Substitutions in a minibinder against NADPH-dependent F420 reductase

The target is an NADPH-dependent F420 reductase from Actinomycetes, possibly a single domain of it, and the binder is a helical miniprotein of 66 residues.

Target sequence: MTTAPAPITIGILGVGKLGTALGRLVLDAGYDLVLAGRPAAQDDPMLGLIVSSLLPEARLTDFATLAVAARVTILAVPRPALAEVDLGALRGIVVDATNAWEATDGAPPDAGVGGSDVGGGGFAALAAAHPHLSFVRALNHAAYTDLGADARPAGVPGRRALGVAGGAPAVDAIAGLVDAFGFDPVVLDAEQAHLLDVDGPVFGRRLERAEFEAAVGIPGGRAVDERTSGGGDIVRGVPSV

Starting binder: SRLERFKREGARLSREGRIAELYALIKENAKYNPKIRRFFLALRDYRAANPGASFTKALYYTYVEI

Here is the predicted structure of the unmutated complex.
Amino acid sequence: MTTAPAPITIGILGVGKLGTALGRLVLDAGYDLVLAGRPAAQDDPMLGLIVSSLLPEARLTDFATLAVAARVTILAVPRPALAEVDLGALRGIVVDATNAWEATDGAPPDAGVGGSDVGGGGFAALAAAHPHLSFVRALNHAAYTDLGADARPAGVPGRRALGVAGGAPAVDAIAGLVDAFGFDPVVLDAEQAHLLDVDGPVFGRRLERAEFEAAVGIPGGRAVDERTSGGGDIVRGVPSV
Amino acid sequence: SRLERFKREGARLSREGRIAELYALIKENAKYNPKIRRFFLALRDYRAANPGASFTKALYYTYVEI
């Protein structure tokens, strides 16, 4: 039997509803998964039971161990919780799936991309603060309940598109991950990351690739009704991302 | 400790698919730990309102961000 390369290890920081949904996609795509809770959650007595029940293939660990093991880390904590985490300890690619909701921030505006993150602290600021890391904006703009329900094999009609914003080669690697999760990736430049934010044109919308491209202004895309979404797909007021 | 034993037994029962015993373990430890108790009460209430839901589904929808 020929040896295959070991699967890459994906880390997820945050074991809330989004982190759990993404964890299932990571495992179903055939990657190794390491998980850590945000610091405030790491002592919850239910954490291990939840992970063993919902993500039995995953390794639940602490942040320091996750930072060593993972070469791709998905941030799935509430945006304010990032202040509790030494992001500088991470390696490789960091996927920013966090959202800044005005009600969940509760703090003065951070430096962020214009109009996209209420209260600042946006993707550009995170990337600028950690130049040794390759930041990619992705996986923040689909409801956690939609991720498992909407995933489809490549080539299936109606496959939902998701955006991936960042610099090469990291953005291409994460586009591959999005495809492996069951979604058509739409690659955007790092400066376009704000288009994926809460107040952007695609947040929470079930769009096929051409419709997604039209909504973000990519030539050749096909327009769809403004703010149209499949039934029941936008969930507001949920704090964790 | 009681907490470490709960974590270890909870994970084992979950892996073995021993749902009735897992539920009983959570219920018993709810007497001694307020975070386990909060989770247990929400789980119990969800299961009562959704008697057709699998245990895994009930855990998922009961689960709050940690």

The site centers on the target stretch from D44 to L54, where nonpolar P45, M46, L49 and I50 lie near G48, S52 and S53. It also takes in G14 to K17, T20, R38, A41, Y144 and T145. All structures and effects described here come from computation, with nothing measured at the bench.

The first mutant is A11V+I66S. Binder A11, in helix 1, only grazes target S52, and I66, at the end of the tail, grazes target D44. Predicted affinity rises sharply, and this becomes the running best. V11 packs against target G48, S66 lies near K17, and binder F6 and K7 gain contact with target P45. Valine plausibly fills space over the glycine, though this pair alone cannot apportion the credit.

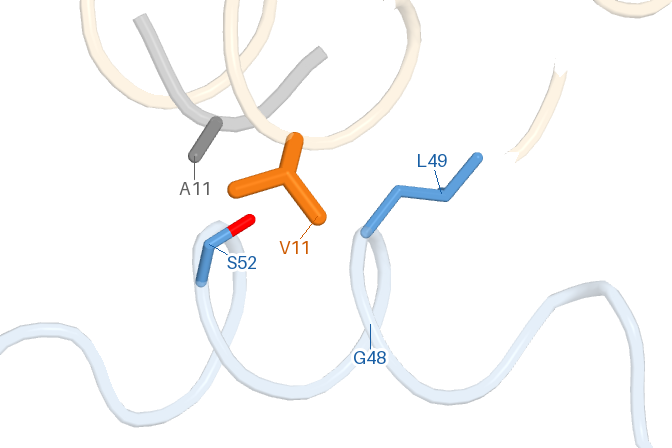
Binder A11V beside target G48, L49 and S52, with the old side chain gray, the new one orange and target residues blue. In every panel, a dashed line is a polar contact in that particular model; the description keeps to bonds found in a majority of the models.

F6D+E65W changes a helix 1 ring that rests on target P45, M46 and L49, and a tail glutamate that brushes target T145. The pair is predicted to destabilize the complex severely and is dropped. No reliable pose emerges. A carboxylate facing that nonpolar patch is a likely problem, but the tryptophan may contribute.

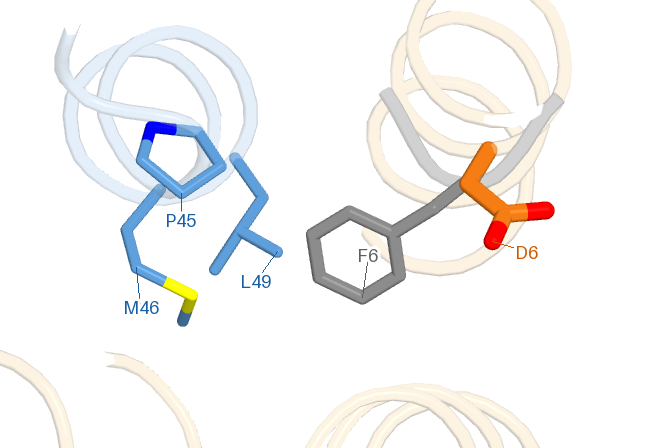
F6D laid onto the earlier pose, with target P45, M46 and L49.

I19F alters a helix 2 residue with no consistent target contact. Predicted binding is essentially unchanged, so I19 stays. The ring just reaches target S53, and binder L22 regains L49, suggesting a position too peripheral for extra bulk to matter much.

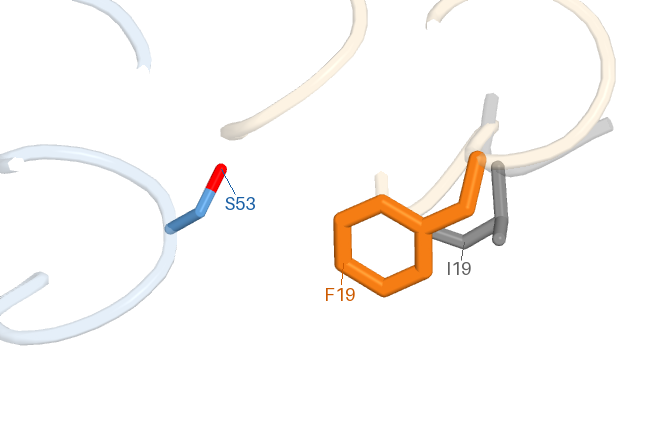
I19F beside target S53.

I26N replaces a helix 2 isoleucine that sits against target M46 and L49. Predicted affinity falls steeply, and I26 is kept. The asparagine hydrogen bonds to the backbone of target P45 and M46, but the pose shifts and binder F6 loses M46 and L49. The new bonds apparently do not repay the disrupted hydrophobic packing.

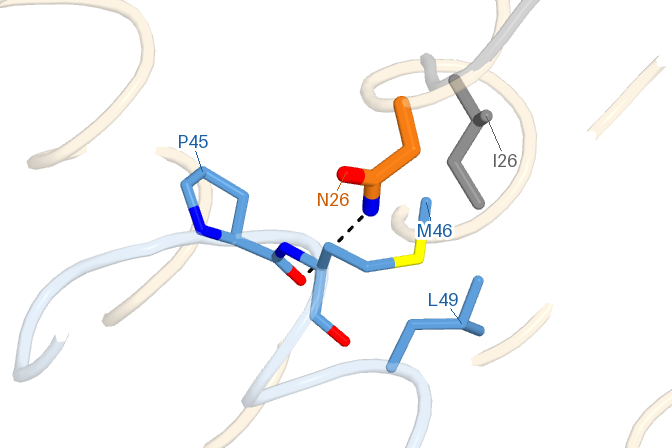
I26N with target P45, M46 and L49, the old binder laid onto the new pose.

Y61E swaps out a helix 4 tyrosine that has no steady partner on the target. Predicted binding is stronger, making this the running best. E61 lightly touches target K17, while binder Y63 gains packing on D44 and M46 and a hydrogen bond to D44. Charge attraction to the lysine may help, as may the better seating of the tail.

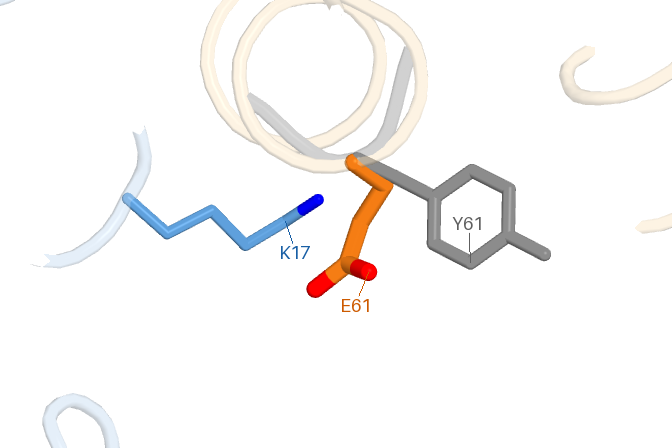
Y61E near target K17, the old binder laid onto the new pose.

V11A shortens the side chain that covers target G48. This is predicted to destabilize the complex greatly, so valine stays. Alanine merely skims target S52, and although some leucine contacts appear elsewhere, binder F6 loses L49 and K7 loses P45. In this background valine seems to hold helix 1 in place, which supports its role in the first mutant.

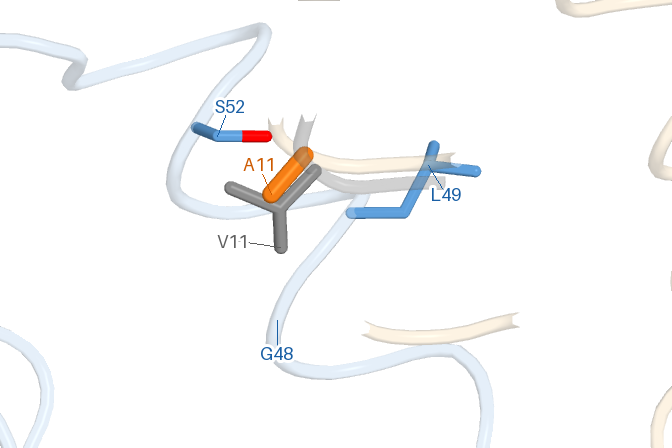
V11A beside target G48, L49 and S52.

In R8E+V11A+L41E+Y60A, binder R8 (helix 1) and L41 (helix 3) have no regular target contact, and V11 covers G48. Y60, in helix 4, lies against target K17, T20 and L54 and hydrogen bonds to the K17 backbone. Predicted binding is weaker, and none is retained. Neither glutamate engages, A11 loses G48, and A60 keeps only L54. Losing valine could explain the decline, which is milder than with V11A alone, perhaps because the tail gains contacts with target K17 and D44.

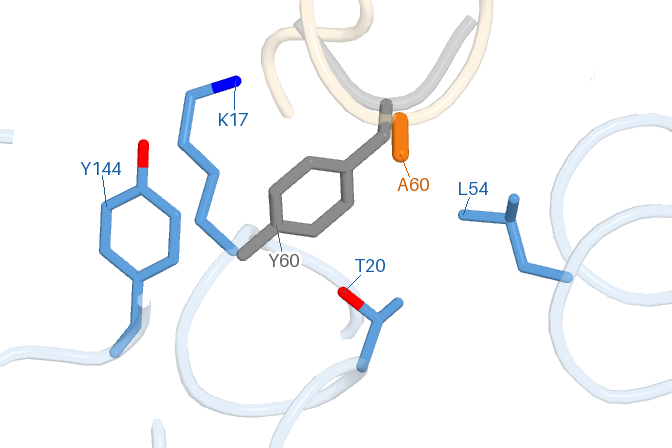
Y60A with target K17, T20, L54 and Y144.

R15K+E61D preserves both charges. Binder R15, in helix 1, leans on target S52 and hydrogen bonds to the P56 backbone, while E61 grazes K17. Predicted affinity falls, leaving the running best as it is. K15 keeps S52 but loses the backbone bond, D61 has no steady contact, and binder Y63 and E65 give up some packing. Shorter reach at either position could be responsible.

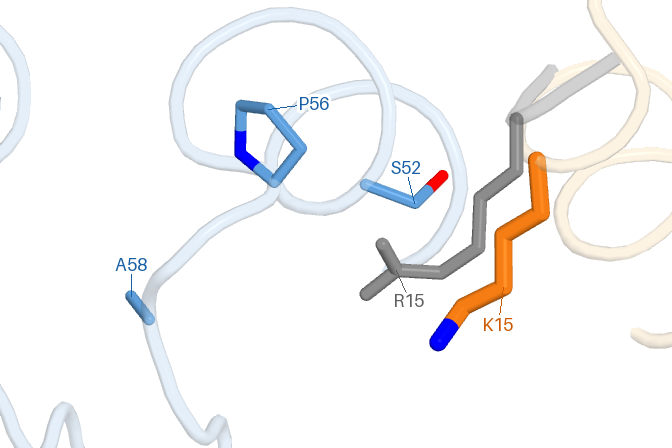
R15K with target S52, P56 and A58.

F6L+Y60F+E65D+S66L involves F6 on the target's nonpolar patch, Y60 on K17, T20 and L54, and the tail. There, E65 lies against target G14, V15 and A41 and hydrogen bonds to the V15 and R38 backbone, while S66 touches A41 and bonds to R38 and D44. Predicted binding is far weaker, and the set is discarded. L6 hardly reaches the patch, F60 loses the hydroxyl bond, and D65 moves to target G16 and K17. L66 gains packing, but binder helix 3 loses contacts with P45 and I50. Loosening at the hydrophobic center is a plausible cause, though no substitution is isolated.

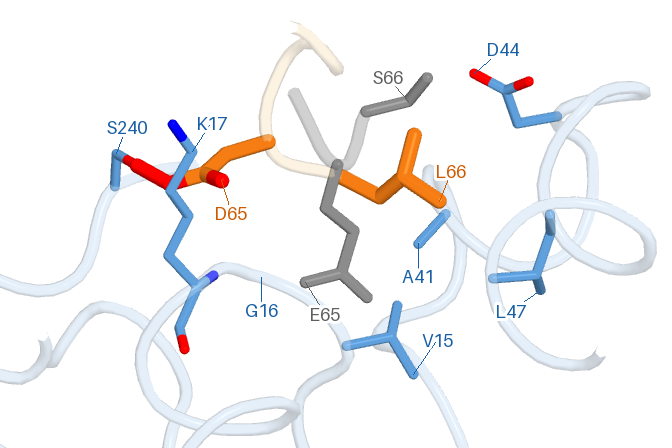
S66L and E65D with target residues including V15, G16, K17, A41, D44 and L47.

G10Y+I26M changes a helix 1 glycine just touching target L49 and the isoleucine on M46 and L49. The result is a large fall in predicted affinity, so neither is kept. Y10 packs on L49 and hydrogen bonds to S53, but M26 has no stable contact, and binder F6 and V11 lose packing. The tyrosine may wedge helix 1 away, and flexible methionine may fit less well than branched isoleucine.

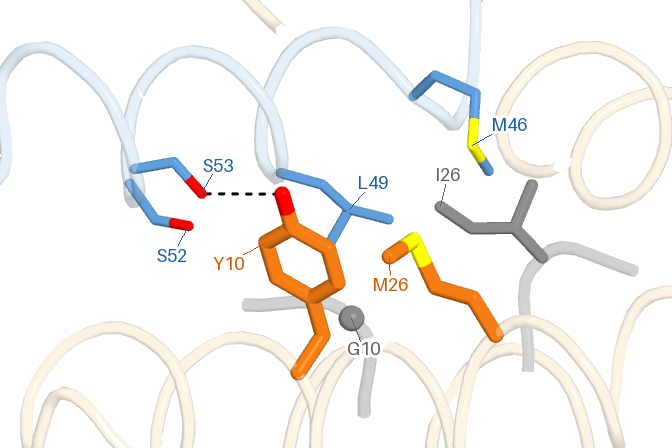
G10Y and I26M with target M46, L49, S52 and S53.

V11A+S14G+T56A+Y60Q trims helices 1 and 4. V11 covers target G48, S14 hydrogen bonds to S52 and S53, T56 skims S53 and L54, and Y60 rests on K17, T20 and L54. Together these are predicted to stabilize the complex, and all four enter the running best. A11 now packs on G48, and the backbones of binder A11 and R15 hydrogen bond to target S52. G14, A56 and Q60 make only light contact. Since V11A alone is so costly, context evidently matters: smaller neighbors may let helix 1 settle close enough for alanine to suffice.

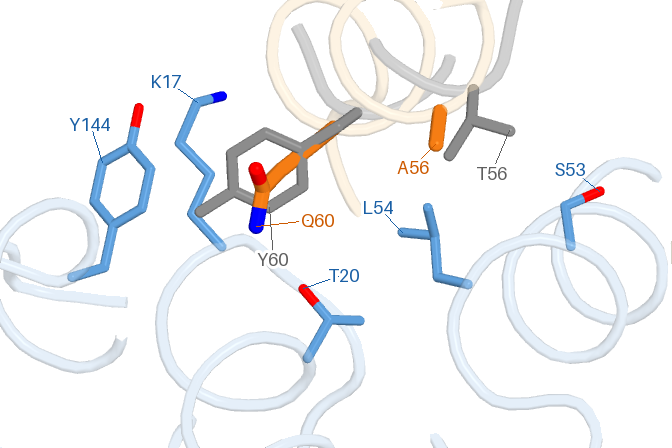
Y60Q and T56A with target K17, T20, S53, L54 and Y144.

Q60L replaces the glutamine that brushes target K17, T20, L54 and Y144. Predicted affinity holds level, and Q60 remains. Leucine packs against those same residues, but binder A11 loses G48, so a gain on one side may cancel a loss on the other.

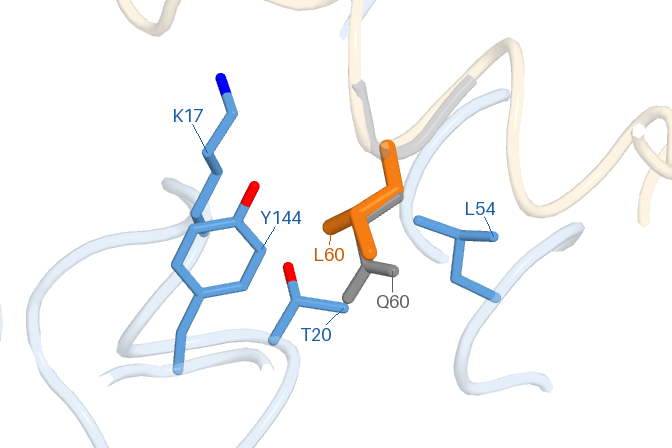
Q60L with target K17, T20, L54 and Y144.

In L22F+K35R+K57R+E61V, binder L22 (helix 2) rests on target L49 and K35 (helix 3) on P45. In helix 4, K57 grazes target T145 and E61 now hydrogen bonds to Y144. There is no appreciable change in predicted binding, and the set is not adopted. F22 adds S53, R35 forms a salt bridge with D44, R57 packs on T145, and the V61 backbone bonds to K17. Losing the Y144 bond and the contact of binder A11 with G48 may offset these additions.

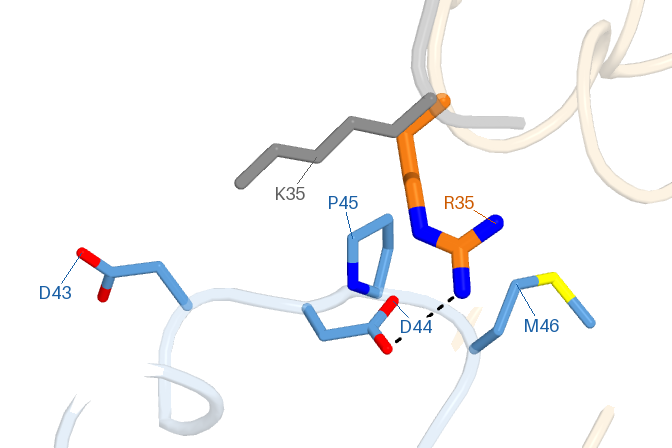
K35R with target D43, D44, P45 and M46.

G10F+A11Y+G14T+K57Y mainly alters helix 1. G10 and G14 lightly touch target L49, S52 and S53 between them, A11 sits on G48 and bonds to S52, and K57 grazes T145. Predicted affinity drops drastically, and the running best stands. The mutant cannot be placed with confidence, so contacts offer no explanation. Crowding on this closely apposed helix face is a reasonable guess.

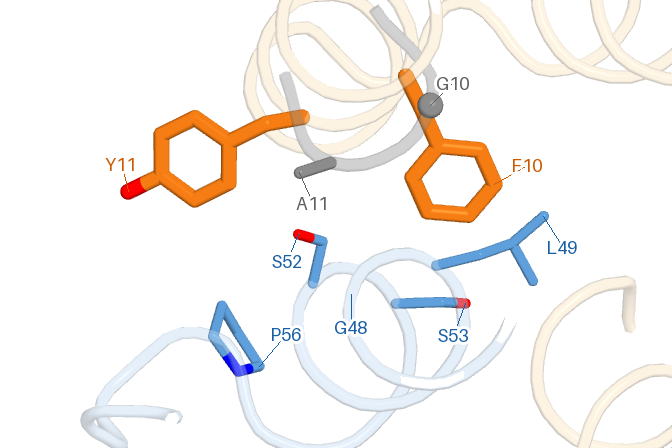
A11Y and G10F with target G48, L49, S52, S53 and P56.

Q60A+V64E changes the glutamine skimming target K17, T20, L54 and Y144 and a tail valine skimming D44. The predicted stability of the complex stays about the same, and neither is carried forward. Both new side chains make only glancing contact, while the binder Y63 backbone gains a bond to K17. Neither position seems to bear much load here.

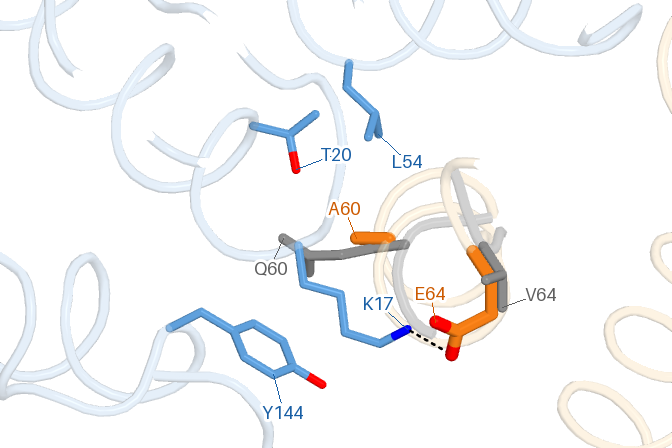
Q60A and V64E with target K17, T20, L54 and Y144.

The best design overall is the one produced by V11A+S14G+T56A+Y60Q. It differs from the start by S14G+T56A+Y60Q+Y61E+I66S, and has a confidently modelled interface and far stronger predicted binding.

Its sequence: SRLERFKREGARLGREGRIAELYALIKENAKYNPKIRRFFLALRDYRAANPGASFAKALQETYVES

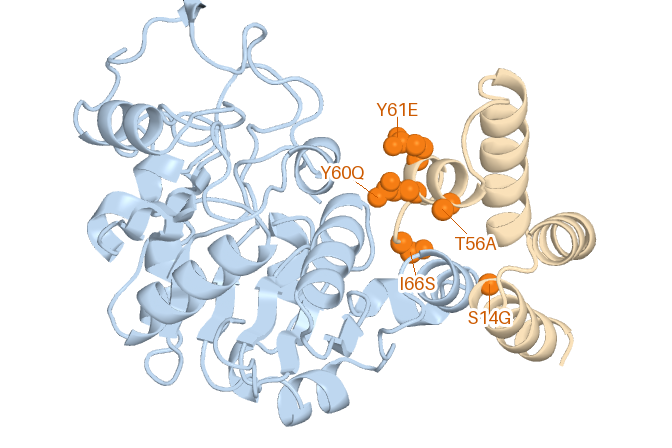
The final complex, with the target pale blue, the binder pale orange and side chains that differ from the start as orange spheres.

Against this target, the predictions favor nonpolar cover for P45, M46, L49 and I50, supplied by binder F6 and I26 along with L3, L22, I36, F39 and L59. They also favor a snug helix 1 beside target G48 and S52, with small residues at binder positions 10, 11 and 14. Position 11 depends on its surroundings, preferring valine with S14, T56 and Y60 present but accepting alanine when those are trimmed. Toward the C terminus, the favored arrangement has glutamate at 61, Y63 packed and bonded to target D44, and E65 reaching the V15 and R38 backbone. Position 60 tolerates glutamine, leucine or alanine, and extra contacts at the rim bring little. The predictions argue against polar residues at 6 or 26, bulky rings at 10 or 11, and shortening the glutamates at 61 and 65, though among these only I26N is tested on its own.